User: What surface does this nanobody cover on its target, a Streptomyces RelE/ParE family toxin from a type II toxin-antitoxin system?

Target: MTLTPHFTPAARHHLGSLPRPSAMRVLAALTAVAEDPSAPHPDTVNIGTTPGLFRLRVEGQRLACLVRGGELLVLAARAADRR

Starting nanobody: QVQLQESGGGLVQAGGSLRLSCTTSGRISSNYIISWFRQAPGEEREFVGAIKWSDGKTYYADSVKGRFTISRDNAKNTFYLQMNSLKTEDTAVYYCAARGYIQSPADNGKTYWGQGTQVTVSS

Co-folded model of the target and the binder:
Amino acid sequence: MTLTPHFTPAARHHLGSLPRPSAMRVLAALTAVAEDPSAPHPDTVNIGTTPGLFRLRVEGQRLACLVRGGELLVLAARAADRR
Amino acid sequence: QVQLQESGGGLVQAGGSLRLSCTTSGRISSNYIISWFRQAPGEEREFVGAIKWSDGKTYYADSVKGRFTISRDNAKNTFYLQMNSLKTEDTAVYYCAARGYIQSPADNGKTYWGQGTQVTVSS
Repeated sequence: MTLTPHFTPAARHHLGSLPRPSAMRVLAALTAVAEDPSAPHPDTVNIGTTPGLFRLRVEGQRLACLVRGGELLVLAARAADRR
Repeated sequence: QVQLQESGGGLVQAGGSLRLSCTTSGRISSNYIISWFRQAPGEEREFVGAIKWSDGKTYYADSVKGRFTISRDNAKNTFYLQMNSLKTEDTAVYYCAARGYIQSPADNGKTYWGQGTQVTVSS
């Protein structure tokens, strides 16, 4: 079952500020998760024990995301630093 | 807590085959994914493939599809990477890793890594 992606206003604004090729690669990674969240998705790291909560790192960006209720929620996005 | 140990690396001629093993110790829950990664000198770590503990479904990077096969021996807590039709480009340190999948994380979201095993493919 494919999830439906949704973005908070802040996450959408941040992603809109990226160069278009970078934004497309971020969206492709999110689409891959939405298509099958139980697959390995090596660019993700689970956050704590909360089911569905994870961080995605792609194109120098760090996204906080939640899978819940048939949806993939992109809660926040920011440039990743080396830390 | 989970500990992982790779073995089976070595030197092999191009076109040859090699089987890597990943032996796990500690409790592996049904929500773990066991993955293989590799890292060549001067390169970033690259996903090779994975197997879901729960149903045995396998996943492969495009660069290895059709040549590499991942399998599991539940009785021995061991996972295998069978590498066939090896190319010099496959030369790398191979790592196994274990993590919980997104909808059902384990161990506070930790990823466990092995120490790595060297595979060298000569022309």

Reply: It covers a patch of loops and strands running from target P37 to F54, plus V67. The binder's CDR1, CDR2 and framework gather around the target's S38 to P42 loop, while CDR3 lies across target T44, N46, G52 and their neighbors. Numbering is sequential along each chain, not by an antibody scheme. All structures and binding effects here are computed, and none has been checked by experiment.

User: What does R99H do in CDR3?

Reply: It is predicted to impair binding, so R99 stays. Arginine hydrogen-bonds to target T44 and N46 and to the backbone of H41 and T44. Histidine, probably too short to span them, makes no lasting contact, and binder G100 also loses its bond to target N46.

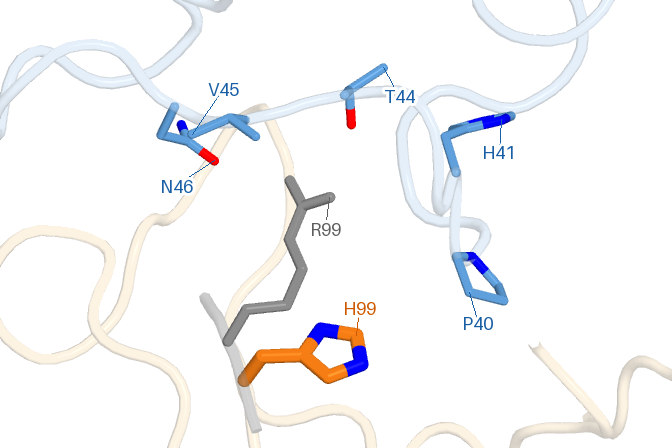
R99H, with the old side chain gray, the new one orange, and target residues including H41, T44 and N46 blue. Each close-up shows one of several predicted models, with close polar atoms joined by dashes; some don't hold up in repeat predictions, and the text doesn't count them.

User: And G100N, next door?

Reply: This substitution is predicted to impair binding severely. The glycine backbone hydrogen-bonds to target N46, whereas with asparagine the nanobody cannot be placed reliably. There may be no room for a side chain, or the loop may need glycine's backbone freedom.

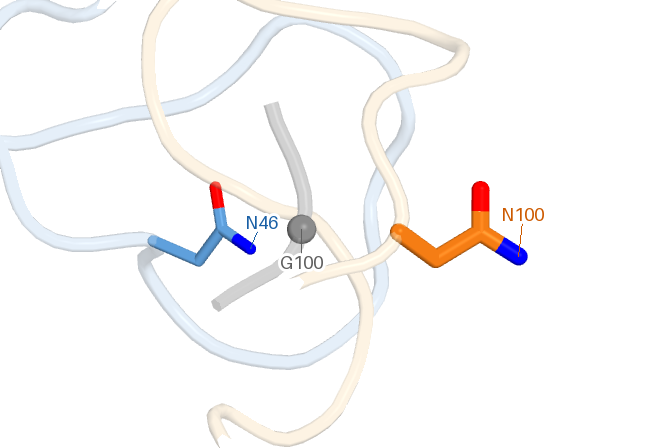
G100N beside target N46.

User: What about shortening a CDR3 side chain with Q103N?

Reply: Predicted binding is essentially unchanged, and Q103 is retained. Glutamine rests against target P37 and V67, while asparagine reaches only P37, and binder I102 stops packing against target G52. These losses seem tolerable.

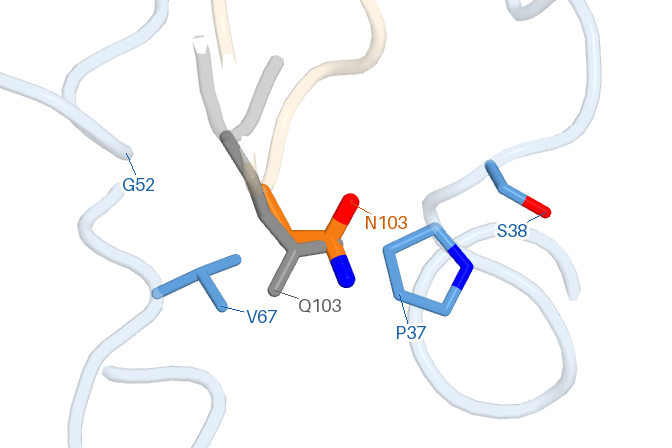
Q103N with target P37, S38, G52 and V67.

User: How does K52Y in CDR2 fare?

Reply: It is predicted to impair binding greatly. Lysine hydrogen-bonds to target S38, and the tyrosine variant has no trustworthy pose. A rigid ring may not fit where a slender, flexible chain meets this loop.

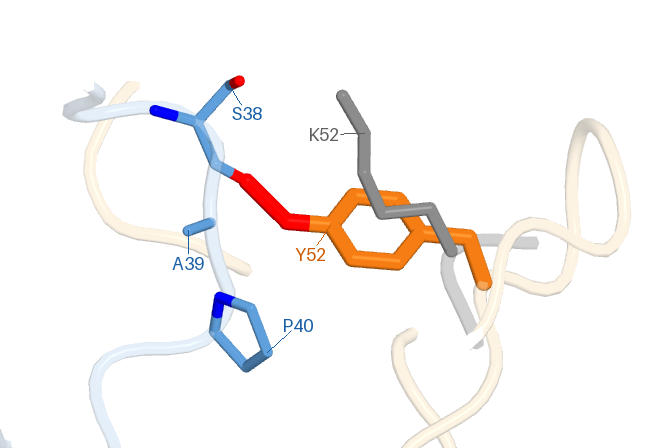
K52Y near target S38, A39 and P40.

User: What happens with Y101R in CDR3?

Reply: Y101R is predicted to improve binding, making this the best design so far. Arginine keeps the backbone hydrogen bond to target N46 and adds packing against target S38, although binder I102 loses its contact with target T44. The long, flexible side chain's reach to S38 plausibly explains the gain.

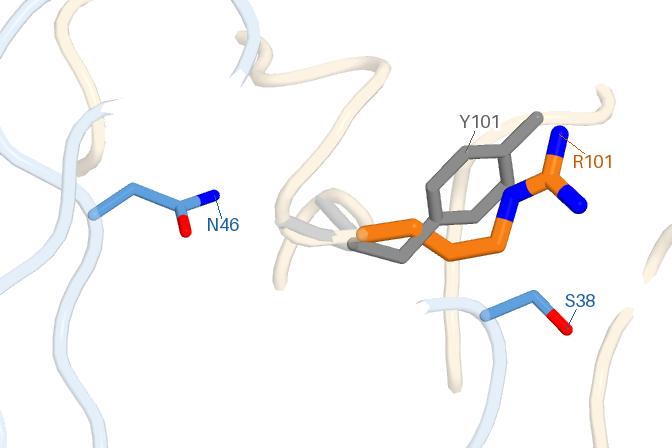
Y101R with target S38 and N46.

User: With R101 carried forward, what does G109A do?

Reply: Adding this methyl group to CDR3 is predicted to impair binding. Glycine's backbone bond to target G48 gives way to alanine packing against target N46. New packing appears elsewhere, but binder I102 loses its backbone bond to target G52, and binder Q103 and P105 leave target P37 and N46, respectively. The loop seems to settle less favorably.

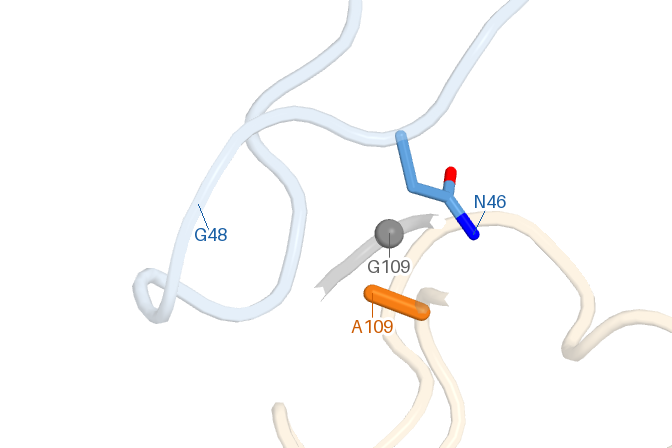
G109A beside target N46 and G48.

User: And A106S, also in CDR3?

Reply: The prediction is for no real change in binding, so the substitution is not adopted. Neither alanine nor serine steadily contacts the target in this trial, leaving the added hydroxyl no evident partner there.

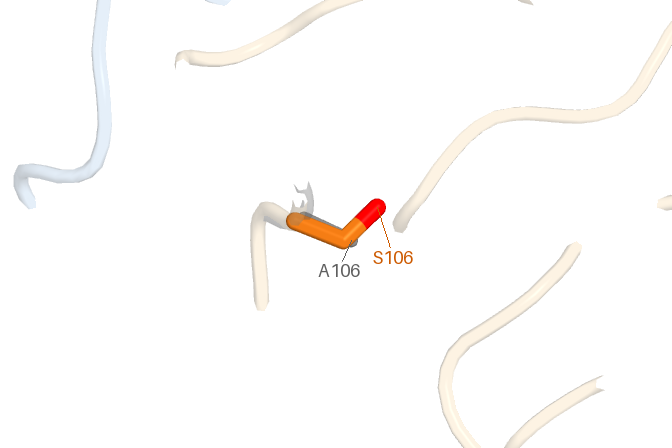
A106S, with no target residue close enough to draw.

User: What does I102R do in the middle of that loop?

Reply: It is predicted to impair binding sharply. Isoleucine sits against target H41, G52 and F54, with its backbone bonded to that of G52. No dependable pose emerges for arginine, whose length and charge probably suit this partly nonpolar site poorly.

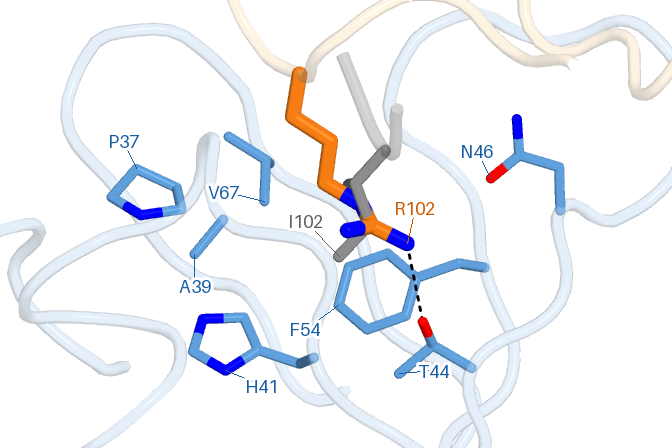
I102R among target residues including H41, F54 and V67.

User: How about N108T?

Reply: Predicted binding stays about level, so the best design so far stands. Either CDR3 residue only grazes target G48 and T49. Binder R99 gains a bond to the target P40 backbone, perhaps offsetting the contacts that binder R101 and P105 lose with target N46, and binder I102 with target H41.

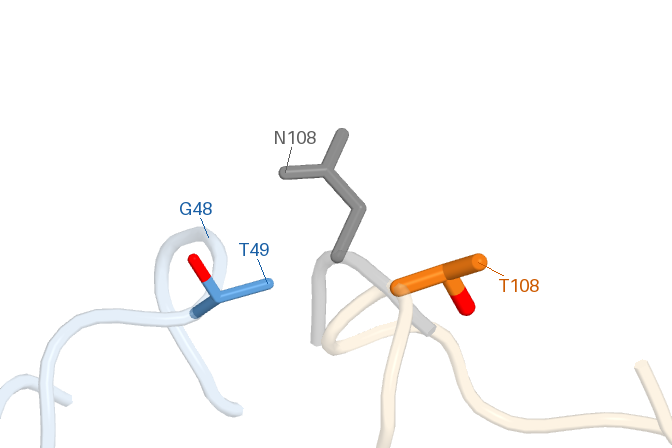
N108T near target G48 and T49.

User: What comes of I33M in CDR1?

Reply: Methionine is predicted to impair binding. It touches target A39 as well as P40, where isoleucine touches only P40. However, despite some gains elsewhere, binder R99 and G100 lose their bonds to target N46, and binder R101 leaves target S38. Extra local packing may come at the expense of CDR3's fit.

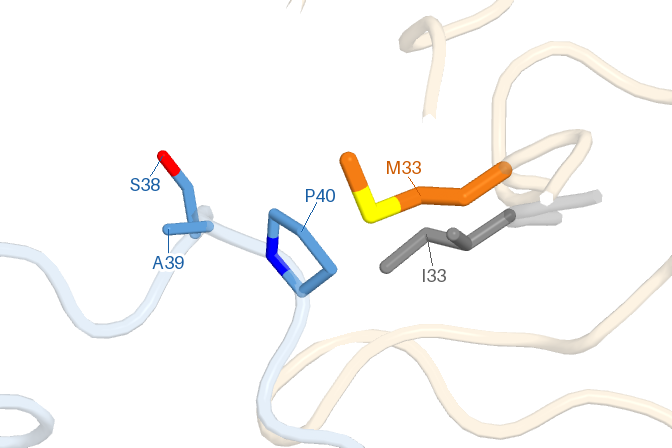
I33M with target S38, A39 and P40.

User: And P105T in CDR3?

Reply: This substitution is predicted to impair binding. Proline lies against target N46, T49 and P51, and threonine keeps only T49 and P51. Binder D107 gains a bond to target N46, but binder I102 trades target H41 and G52, including the backbone bond, for V67. Proline's ring may hold the loop in register.

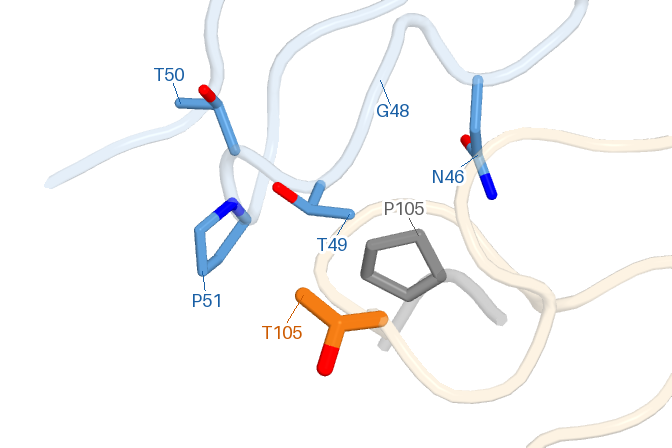
P105T beside target residues including N46, T49 and P51.

User: What if binder position 102 stays hydrophobic, with I102M?

Reply: That is predicted to impair binding severely. Isoleucine's fit against target H41, G52 and F54 is replaced by an uncertain pose. Hydrophobicity alone appears insufficient, and the compact, branched shape probably matters too.

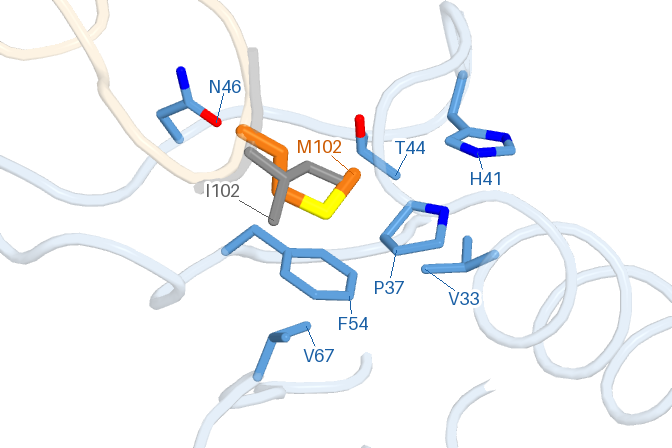
I102M among target residues including H41, F54 and V67.

User: What do I34L and N108T do together?

Reply: The pair is predicted to improve binding, and both join the best design so far. Neither isoleucine nor leucine at CDR1 position 34 steadily touches the target, and binder position 108 still just brushes target G48 and T49. Binder R101, I102 and G109 lose contacts with target N46, H41 and G48, respectively, so the contacts do not explain the gain. Since N108T alone is neutral, I34L probably contributes, by itself or in combination.

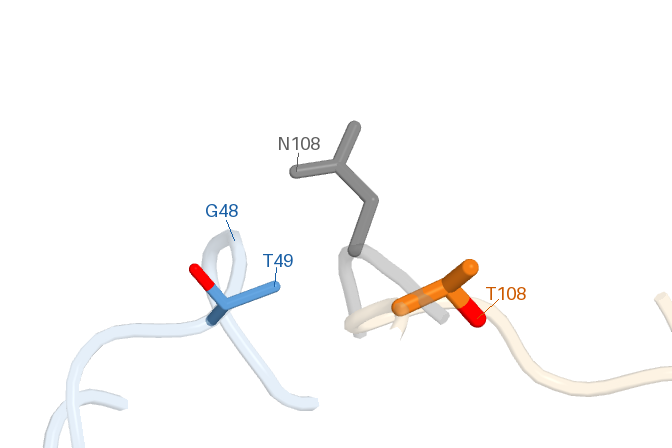
N108T, from the paired substitution, near target G48 and T49.

User: From there, what about R99I with G100Y?

Reply: Together they are predicted to impair binding greatly. The original residues hydrogen-bond to target H41, T44 and N46, and the variant cannot be placed with confidence. Losing arginine's polar tip or crowding the glycine site could each be responsible.

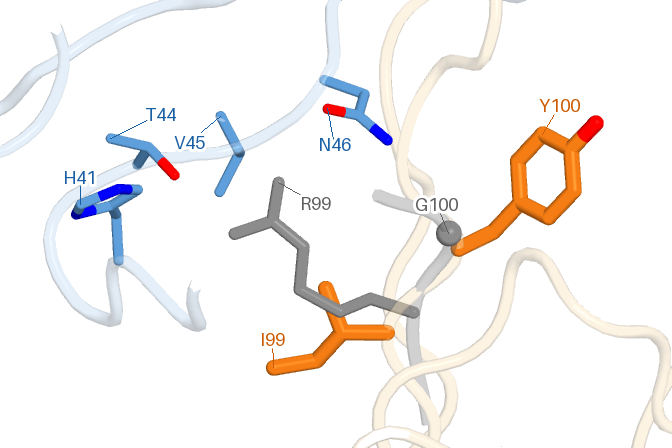
R99I and G100Y laid onto the earlier design's pose, with target H41, T44, V45 and N46.

User: How does P105S fare?

Reply: Serine is predicted to impair binding by a wide margin. It holds none of proline's contacts with target N46, T49 and P51. As with threonine, binder I102 gains target V67 but loses its backbone bond to G52, supporting the idea that proline both packs and shapes the loop.

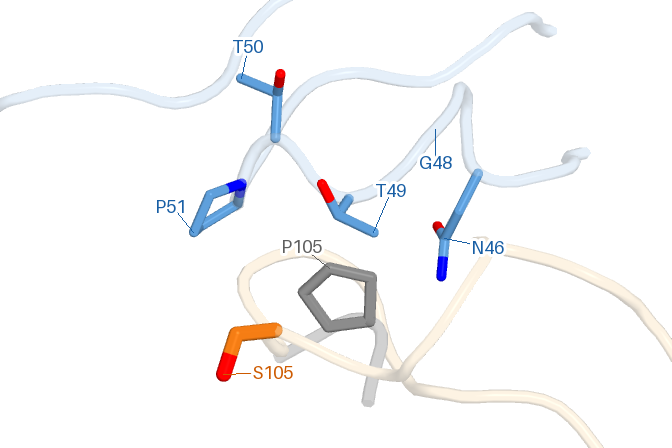
P105S with target residues including N46, T49 and P51.

User: And I102T, which keeps the branching?

Reply: It is predicted to impair binding heavily. Isoleucine here packs against target G52 and F54 and bonds to the G52 backbone, while the smaller, more polar threonine yields no reliable pose. Taken with arginine and methionine, this suggests the site needs both nonpolar bulk and a particular shape.

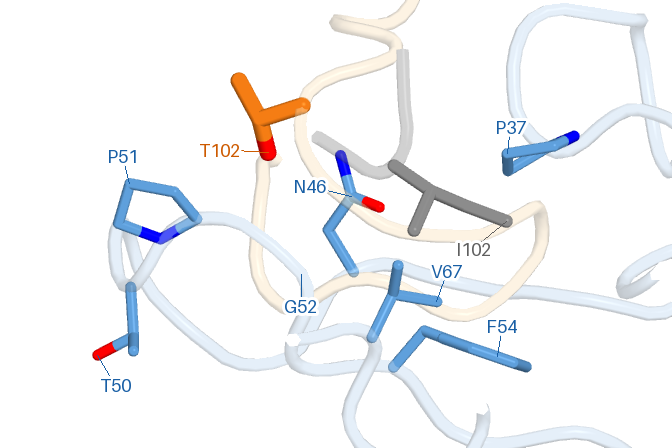
I102T laid onto the earlier design's pose, near target residues including G52, F54 and V67.

User: What happens with R99N plus Q103F?

Reply: This combination is predicted to impair binding strongly. Before, binder R99 bonds to target H41, T44 and N46, and binder Q103 meets target P37 and V67. Afterward, the pose is unresolved. Asparagine may be too short or phenylalanine too bulky, but the trial cannot separate them.

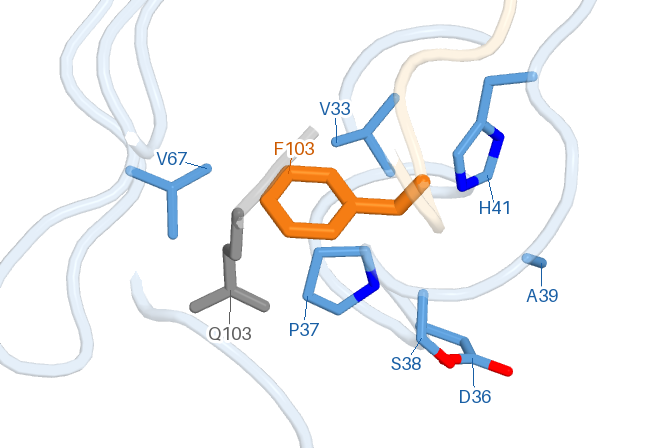
Q103F laid onto the earlier design's pose, near target residues including P37 and V67.

User: What does A106S do now that L34 and T108 are present?

Reply: Here it is predicted to improve binding, and it is carried forward. Serine, like alanine, only skims target T49. The backbones of binder R101 and I102 gain hydrogen bonds to target N46, while that of binder G100 loses its own. The benefit may be an indirect adjustment of the loop, and the earlier neutral result suggests it depends on the surrounding sequence.

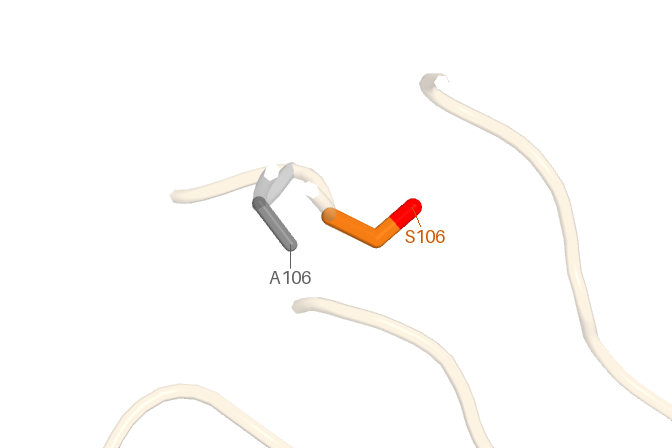
A106S, with no target residue near enough to show.

User: And R99T with Q103W?

Reply: These substitutions are predicted to impair binding severely. Arginine's bonds to target T44 and N46 and glutamine's packing against target P37 and V67 give way to a complex with no credible arrangement. Lost reach, added bulk or both could be the cause.

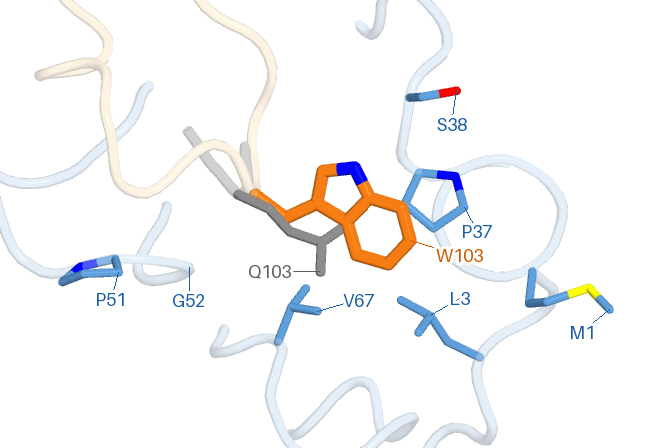
Q103W among target residues including P37, G52 and V67.

User: Which design is best overall?

Reply: The one carrying I34L, Y101R, A106S and N108T, which together are predicted to improve binding greatly over the start.

Final nanobody: QVQLQESGGGLVQAGGSLRLSCTTSGRISSNYILSWFRQAPGEEREFVGAIKWSDGKTYYADSVKGRFTISRDNAKNTFYLQMNSLKTEDTAVYYCAARGRIQSPSDTGKTYWGQGTQVTVSS

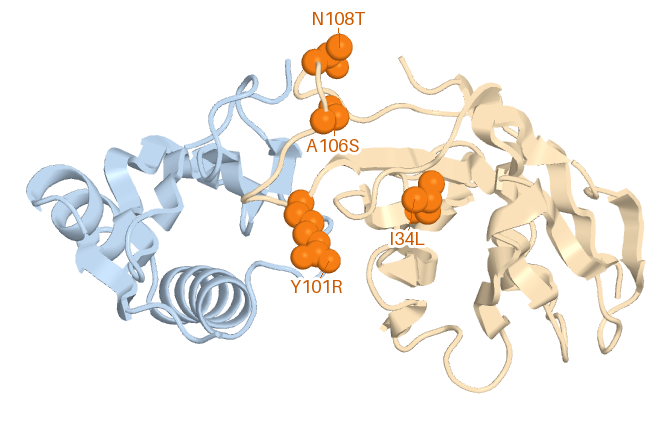
The final complex, with the target pale blue, the binder pale orange, and side chains that differ from the start as orange spheres.

User: So what does this target want from a binder?

Reply: The predictions favor a closely fitted CDR3. It has the long hydrogen-bond donor R99 for target T44 and N46, glycine at 100, and arginine at 101 reaching target S38. Branched, nonpolar I102 meets target G52 and F54, and rigid P105 lies against target N46, T49 and P51. Binder position 103 accepts either glutamine or asparagine beside target P37.

Outside CDR3, they favor binder K52 at target S38 and binder I33 at target P40. Binder F37, F47, A50 and Y59 also cover the target's P40 and P42 loop, though no trial varies them. Binder L34, S106 and T108 are favored in combination, despite little direct contact.

The predictions argue against shortening binder R99, adding side chains at G100 or G109, replacing I102 or P105, and putting tyrosine at 52 or methionine at 33.